Mutating an antibody against cold shock protein CspA

The target is the cold shock DNA binding protein CspA from Methylobacteriaceae: MATGTVKWFNETKGYGFIQPDNGGKDVFVHISAVERAGLRDLAEGQKVTYEVEIDRKSGKESAGQLQVA

The starting binder is an antibody Fv: VH: EVQLVESGGGLVQPGGSLRLSCAASGFRFRFYEMNWVRQAPGKGLEWVGEINDQVYGSTTHYAESVKGRFTISRDDSKNSLYLQMNSLKTEDTAVYYCAREELYLSPSPGSRYYKQPWGQGTTVTVSS VL: DIVMTQTPLSLSVTPGQPASISCKSSQSLLFQKNIYTLNWVLQKPGQSPQRLIYEASKLVSGVPDRFSGSGSGTDFTLKISRVEAEDVGVYYCMQDLTLKTFGQGTKLEIK

This is the structural model for those sequences.
Amino acid sequence: MATGTVKWFNETKGYGFIQPDNGGKDVFVHISAVERAGLRDLAEGQKVTYEVEIDRKSGKESAGQLQVA
Amino acid sequence: EVQLVESGGGLVQPGGSLRLSCAASGFRFRFYEMNWVRQAPGKGLEWVGEINDQVYGSTTHYAESVKGRFTISRDDSKNSLYLQMNSLKTEDTAVYYCAREELYLSPSPGSRYYKQPWGQGTTVTVSS
Amino acid sequence: DIVMTQTPLSLSVTPGQPASISCKSSQSLLFQKNIYTLNWVLQKPGQSPQRLIYEASKLVSGVPDRFSGSGSGTDFTLKISRVEAEDVGVYYCMQDLTLKTFGQGTKLEIK
């Protein structure tokens, strides 16, 4: 389980990025993961917990199992 | 509530064409990959193809058995998915389902998990 | 094309007894690390198909825990610890590593 802060999220584009609290690369988040968490969108500066998953379309890390801290 | 409703099935002769539609509701359609899956009478499931959501550029992929004959498209403004079927063969006789794909399959803690919904199917019969 | 082969193709089980279905792929389903893109799908009589298991062993939300999946590489297994009447239907394994391919299906019946 990781923690981070929403760097930005664009509801119209359908994705955004989370800045990890412990440093490292920003983590991609798709709007479908936000919807699975019961949320419509994310806001810049919002604290979240998440799991790093592998996005099957890109092969890159993405955020899943989101919760607002 | 998430719903998918297929339509446009019917009887067509070999070599003919048919266009199937899938009307989506209850979710933000433009952000989900969609799939077509078919089932011939008395047979198992066969994946037909997919179209990705707008985040991934709405790219398409097809099963080899239909490549070059079938075209998947979507109209995100109408929450609609389409399957254009050309050069139909008797082997294409099946019930055709549309299905939404979850891009992130791991469940989120303490919140709703969106099941991958399937429609009820629409029947295509290719026969002389 | 990745070919998926299921055994058995038909299974008749007394209620309360376990059931096991094998699925073999023509090539490894490893995506990354220990992630295997193998799914189990159930089609109950007269219903549309529904996914039970993804990534070989992870249960879809709301699926009873009497269902379990296991396996790696090319060999995968679905188990039902105690079959109930509502479990009747056709079970498919499906790979989604490259494109998507279903196995032939295994029909589960109650005897």

Heavy and light chain residues carry the prefixes H: and L:, and are numbered sequentially along each chain. Residues without a prefix belong to CspA. All structures and outcomes here are computed predictions, with no binding experiments behind them.

The site combines a short helix (I31, S32, E35, R36) with nearby strands and loops. In the starting model, CDR-H1 lies against G14, I31 and E35, CDR-H2 meets H30, D55 and K57, and CDR-H3 reaches over R36 toward Q65. The light chain sits by I54 and R56. Each mutant is built on, and compared with, the best design so far, called the reference.

The first mutant is H:F31L + H:S111V. In CDR-H1, H:F31 rests against G14 and I31, while H:S111 in CDR-H3 touches A37 and hydrogen bonds to the R36 backbone. The pair ranks worse. Leucine keeps I31 but loses G14, and valine keeps A37 but has no hydroxyl for the hydrogen bond. Either loss could be responsible, and new CDR-H3 contacts with K57, G64 and Q65 apparently do not compensate.

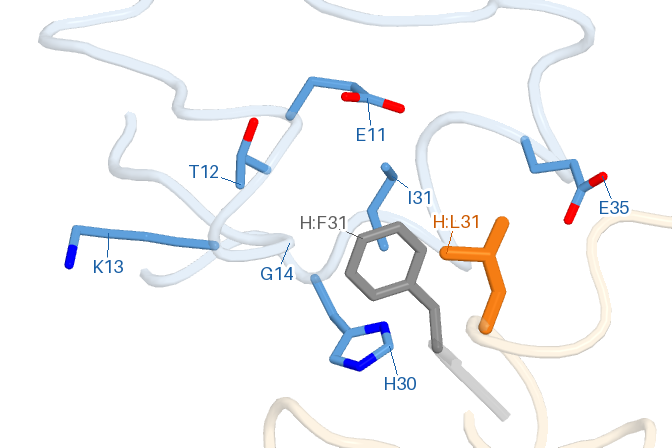
H:F31L near G14 and I31, with the old side chain in gray, the new one in orange and target residues in blue. Throughout, dashed lines are the polar contacts of just the one model drawn; the text goes by what most predictions agree on, which may be fewer bonds.

H:S106P + H:R112Y alters CDR-H3, where H:S106 only grazes R36, E53 and Q65, and H:R112 has no lasting contact. Predicted binding is about the same. Neither new residue engages CspA, which may be why such different side chains are tolerated. The reference stays.

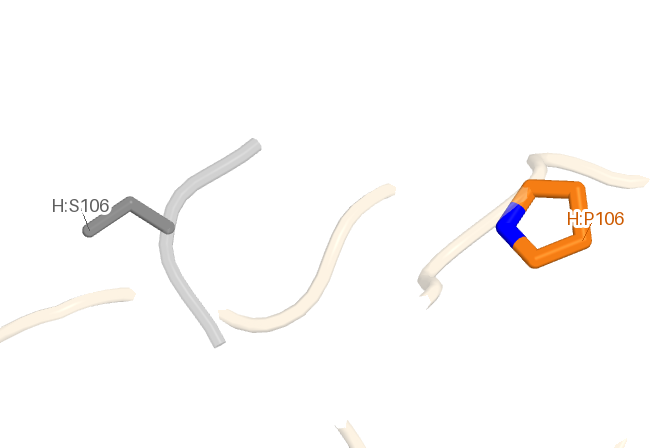
H:S106P, with the old binder overlaid on the new pose and no target residue close enough to draw.

H:L105Y puts an aromatic ring in place of a CDR-H3 leucine that brushes R36. The mutant ranks level with the reference and is not kept. Tyrosine also merely brushes R36, so its extra surface seems to find little use in this pose. Elsewhere, H:V55 loses contact with Y15.

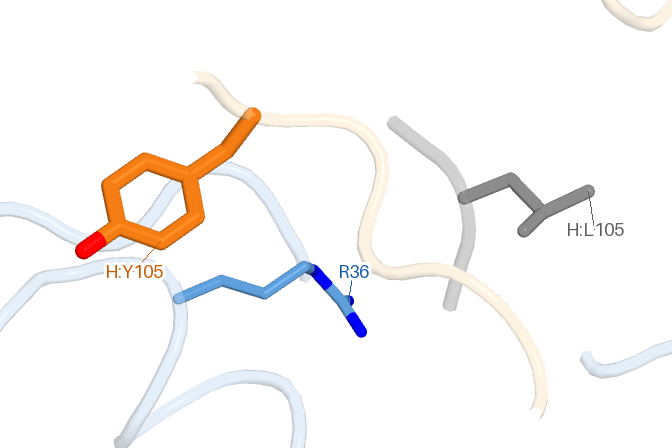
H:L105Y beside R36, with the old binder overlaid on the new pose.

H:Y114A + L:T37S shrinks residues that lean on target arginines: H:Y114 in CDR-H3 on R36, and L:T37 in CDR-L1 on R56. The prediction hardly moves, and the reference stands. Alanine no longer reaches R36, while serine hydrogen bonds to R56. The loss and gain may cancel, or both may be minor.

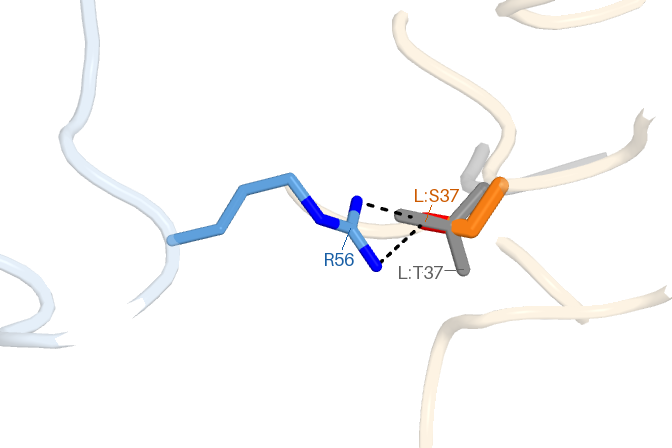
L:T37S next to R56.

In H:Y32I + H:D53I, isoleucine replaces both a CDR-H1 tyrosine and a CDR-H2 aspartate. H:Y32 lies against S32 and E35 and hydrogen bonds to E35, while H:D53 hydrogen bonds to the target histidine H30. This is expected to be a much weaker binder. The model settles on no reliable binding arrangement, so new contacts cannot be read. An isoleucine side chain can form neither hydrogen bond, a plausible cause, although the two mutations cannot be judged separately.

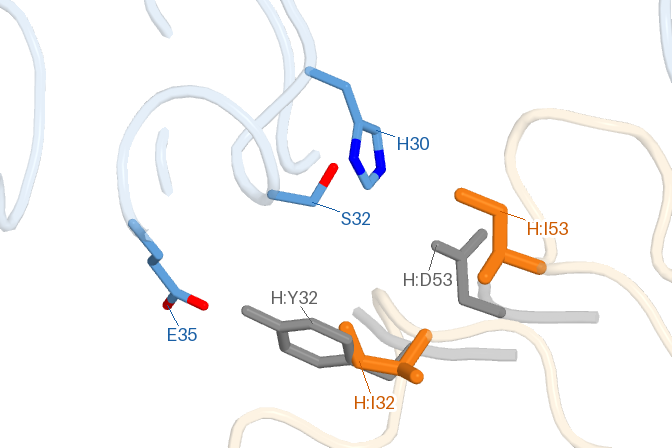
H:Y32I + H:D53I with target residues H30, S32 and E35.

H:F31R exchanges the ring that covers G14 and I31 for a flexible, positively charged side chain. It is predicted to destabilize the complex severely, and the antibody can no longer be placed with confidence. Here a single mutation is responsible. Glycine and isoleucine offer no charge to pair with, so this patch probably suits a flat, nonpolar ring far better.

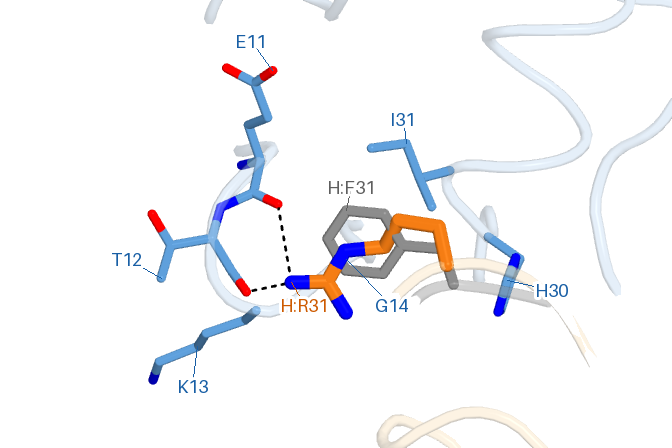
H:F31R among target residues including K13, G14 and I31.

H:E33D + H:Y104F shortens the CDR-H1 acid that forms a salt bridge with K57 and removes the hydroxyl from a CDR-H3 ring resting on R36. The mutant outperforms the starting design in silico and becomes the reference. Aspartate keeps the salt bridge and phenylalanine stays on R36, while H:N52 loses its hydrogen bond to K57. The charge and the ring appear sufficient, but the contacts do not explain the gain or show which mutation supplies it.

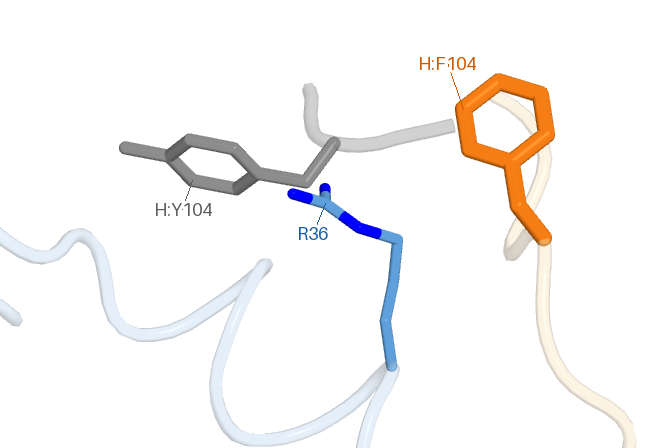
H:Y104F beside R36, with the old binder overlaid on the new pose.

Next comes H:F31G + H:Y56F. H:F31 now covers K13, G14 and I31, and H:Y56 in CDR-H2 sits against H30, D55 and K57, with a hydrogen bond to D55. The result is a far poorer predicted binder. Both new residues make only glancing contacts, and H:R28 trades its salt bridge with E35 for a backbone hydrogen bond. Losing the ring at H:31 fits the earlier results there, though the missing tyrosine hydroxyl may contribute.

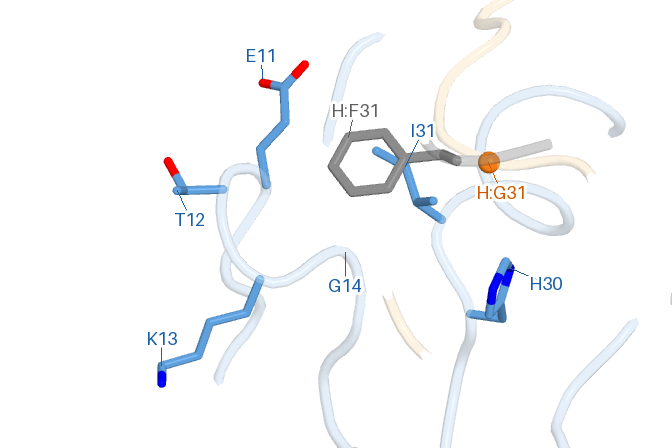
H:F31G with nearby target residues including K13, G14 and I31.

H:Q54E + H:L105Y changes a CDR-H2 glutamine that skims T12 and a leucine with no regular partner in this reference. The ranking is essentially unchanged, so the pair is set aside. H:E54 makes no lasting contact, but H:Y105 lies against I54 and R56 and forms a backbone hydrogen bond with I54. H:E102 also gains a salt bridge to R36. Added contacts alone evidently do not guarantee a better prediction.

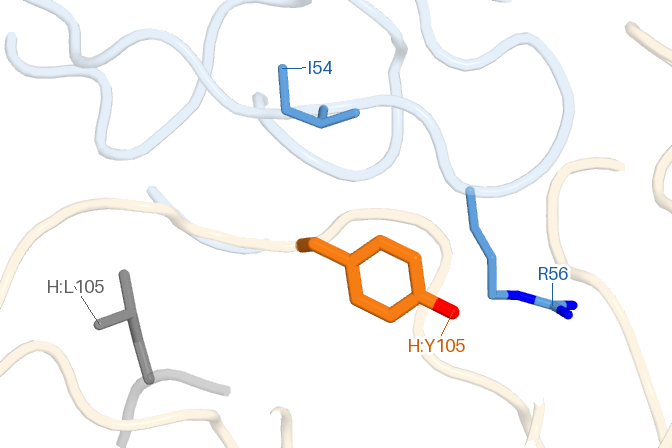
H:L105Y near I54 and R56, with the old binder overlaid on the new pose.

H:N52G + H:D53L replaces neighbors in CDR-H2, where H:N52 lightly touches K57 and H:D53 hydrogen bonds to H30. It ranks far worse, with no dependable model of the complex. Glycine may loosen the loop, and leucine puts a nonpolar group in a polar spot. Both hydrophobic replacements of H:D53 accompany large drops, which casts suspicion on them, but neither is tested alone.

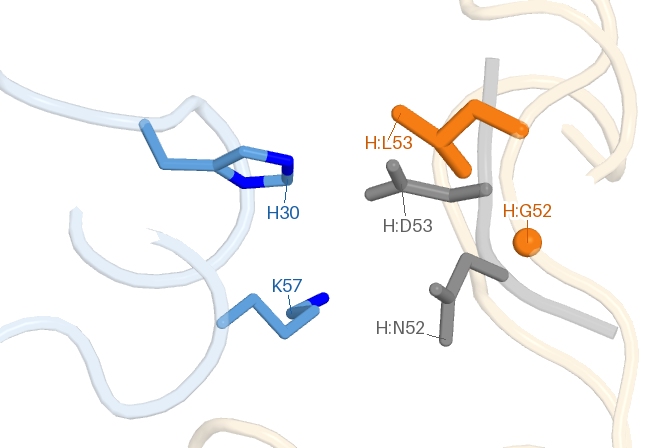
H:N52G + H:D53L near H30 and K57, with the mutant overlaid on the earlier design's pose.

H:S111A removes the hydroxyl from a CDR-H3 serine that, in the current reference, no longer holds on to CspA. The mutation is predicted to stabilize the complex and is carried forward. Alanine makes no steady contact either. Elsewhere, H:F104 gains I54 and H:R28 gains a backbone hydrogen bond to E35, while H:D53 loses its bond to H30 and H:V55 leaves G14 and H30. The benefit is probably indirect, perhaps through the shape of CDR-H3.

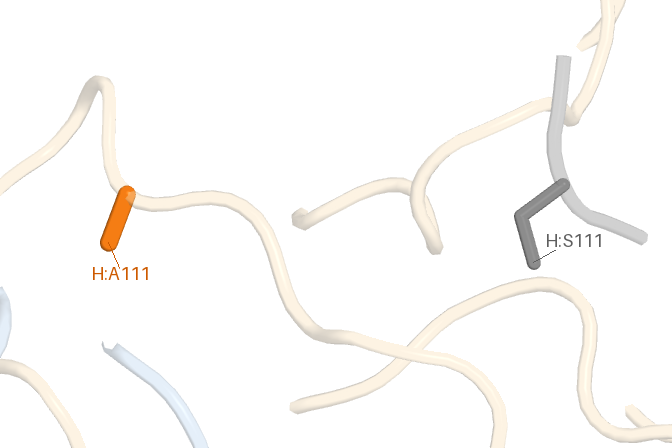
H:S111A, with the old binder overlaid on the new pose and no target residue within drawing range.

H:R28W + H:Y56A changes CDR-H1 and CDR-H2 together. H:R28 forms a salt bridge with E11, lies along I31, E35 and R40, and hydrogen bonds to the R40 backbone. H:Y56 bonds to D55 and rests on K57. This mutant underperforms in silico. Tryptophan retains contact with I31 and E35 but none of the polar interactions, and alanine scarcely reaches K57. The cost could come from either position.

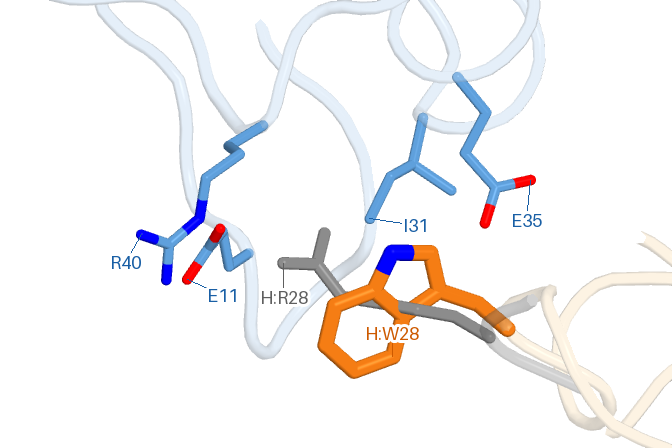
H:R28W with E11, I31, E35 and R40.

H:S106K places a positive charge where serine just grazes the acidic E53. It is expected to bind about as well as the reference, which is retained. Lysine finds no stable partner, so the nearby acid yields no salt bridge. The pose shifts, restoring CDR-H2 contacts with G14 and H30 while H:R28 loses contacts with E35, changes that may offset each other.

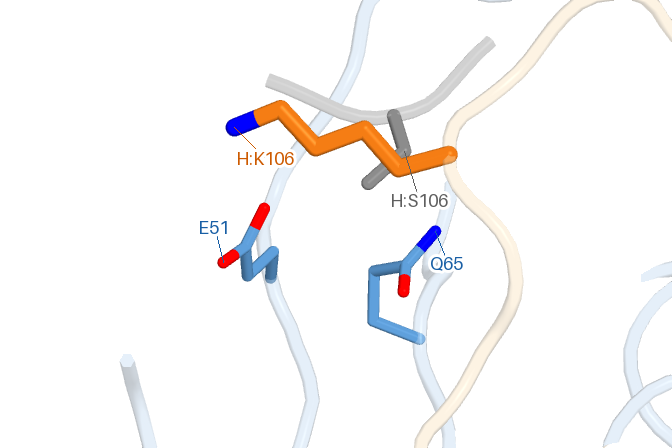
H:S106K near E51 and Q65, with the old binder overlaid on the new pose.

H:S58Y enlarges a CDR-H2 serine that has no persistent contact with CspA. The mutant is a poorer predicted binder. Tyrosine does not engage the target either. Other CDR-H2 residues gain contacts with T12, G14 and H30, while H:F104 leaves I54 and H:R28 loses its backbone bond to E35. This reverses much of the change seen with H:S111A, hinting that the added bulk favors a less suitable pose.

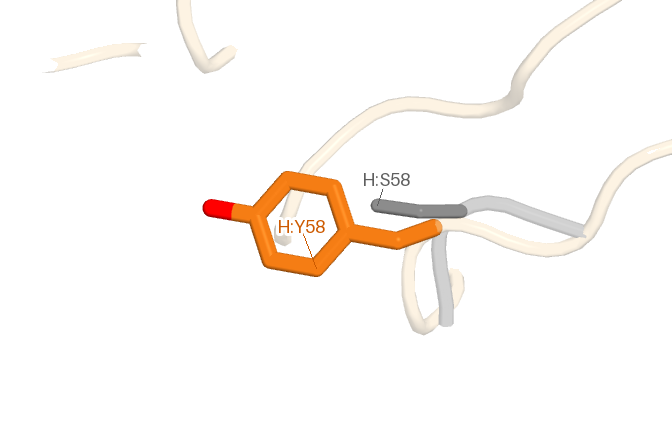
H:S58Y, with no target residue near enough to show.

In H:V55S + H:L105Y, the CDR-H2 valine being replaced only brushes K13, while the leucine by now touches R56 and shares a backbone hydrogen bond with I54. The mutant is expected to be a stronger binder and becomes the reference. H:S55 has no steady partner, and H:Y105 keeps the leucine's contacts. Nearby, H:E102 gains a backbone hydrogen bond to R56, H:S106 meets E53 and H:P107 meets I54, although H:Y56 loses its bond to D55 and L:F31 leaves I54. A closer fit of CDR-H3 may explain the gain. Since H:L105Y makes little difference in earlier mutants, the benefit could come from the serine, the combination or the changed background.

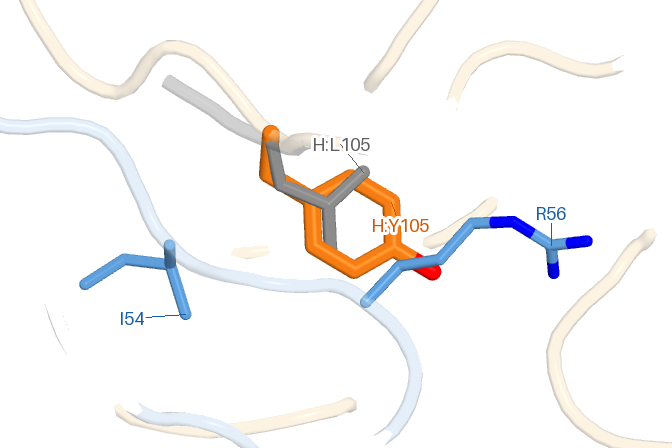
H:L105Y alongside I54 and R56.

The best design overall carries H:E33D + H:V55S + H:Y104F + H:L105Y + H:S111A. It ranks far better than the start, and its interface is modelled with confidence.

Its sequence is: VH: EVQLVESGGGLVQPGGSLRLSCAASGFRFRFYDMNWVRQAPGKGLEWVGEINDQSYGSTTHYAESVKGRFTISRDDSKNSLYLQMNSLKTEDTAVYYCAREELFYSPSPGARYYKQPWGQGTTVTVSS VL: DIVMTQTPLSLSVTPGQPASISCKSSQSLLFQKNIYTLNWVLQKPGQSPQRLIYEASKLVSGVPDRFSGSGSGTDFTLKISRVEAEDVGVYYCMQDLTLKTFGQGTKLEIK

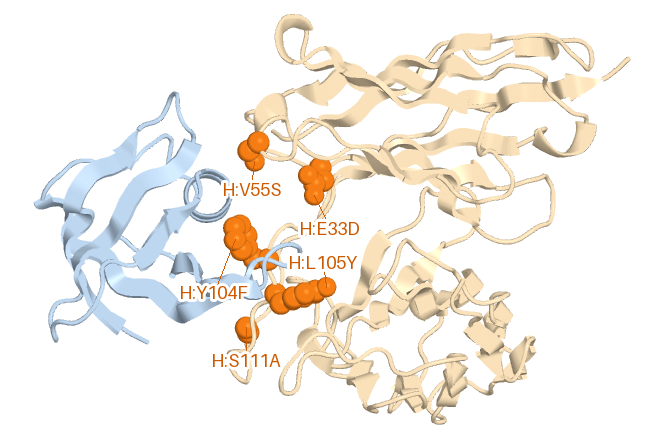
The whole final complex, with CspA in pale blue, the antibody in pale orange and side chains that differ from the start as orange spheres.

The predictions favor a binder anchored by CDR-H1. The clearest preference is for phenylalanine at H:31, over K13, G14 and I31. Paired mutations and modelled contacts also support arginine at H:28 for E11 and E35, tyrosine at H:32 for S32 and E35, and an acid at H:33 for K57, with H:Y56 resting on that same lysine.

They also favor a CDR-H3 that runs along the target from E53 to R56. In the best design, H:L103 and H:Y105 pair their backbones with R56 and I54, H:E101 forms a salt bridge with R56, and the ring of H:F104 nestles among H30, E53, I54, D55 and S62. Small residues suit H:55, H:58 and H:111, which make no steady contact. The changes to avoid are removing the ring at H:31, adding a bulky ring at H:58 and, less certainly, putting hydrophobic residues in place of H:R28 or H:D53 or replacing the tyrosines at H:32 and H:56.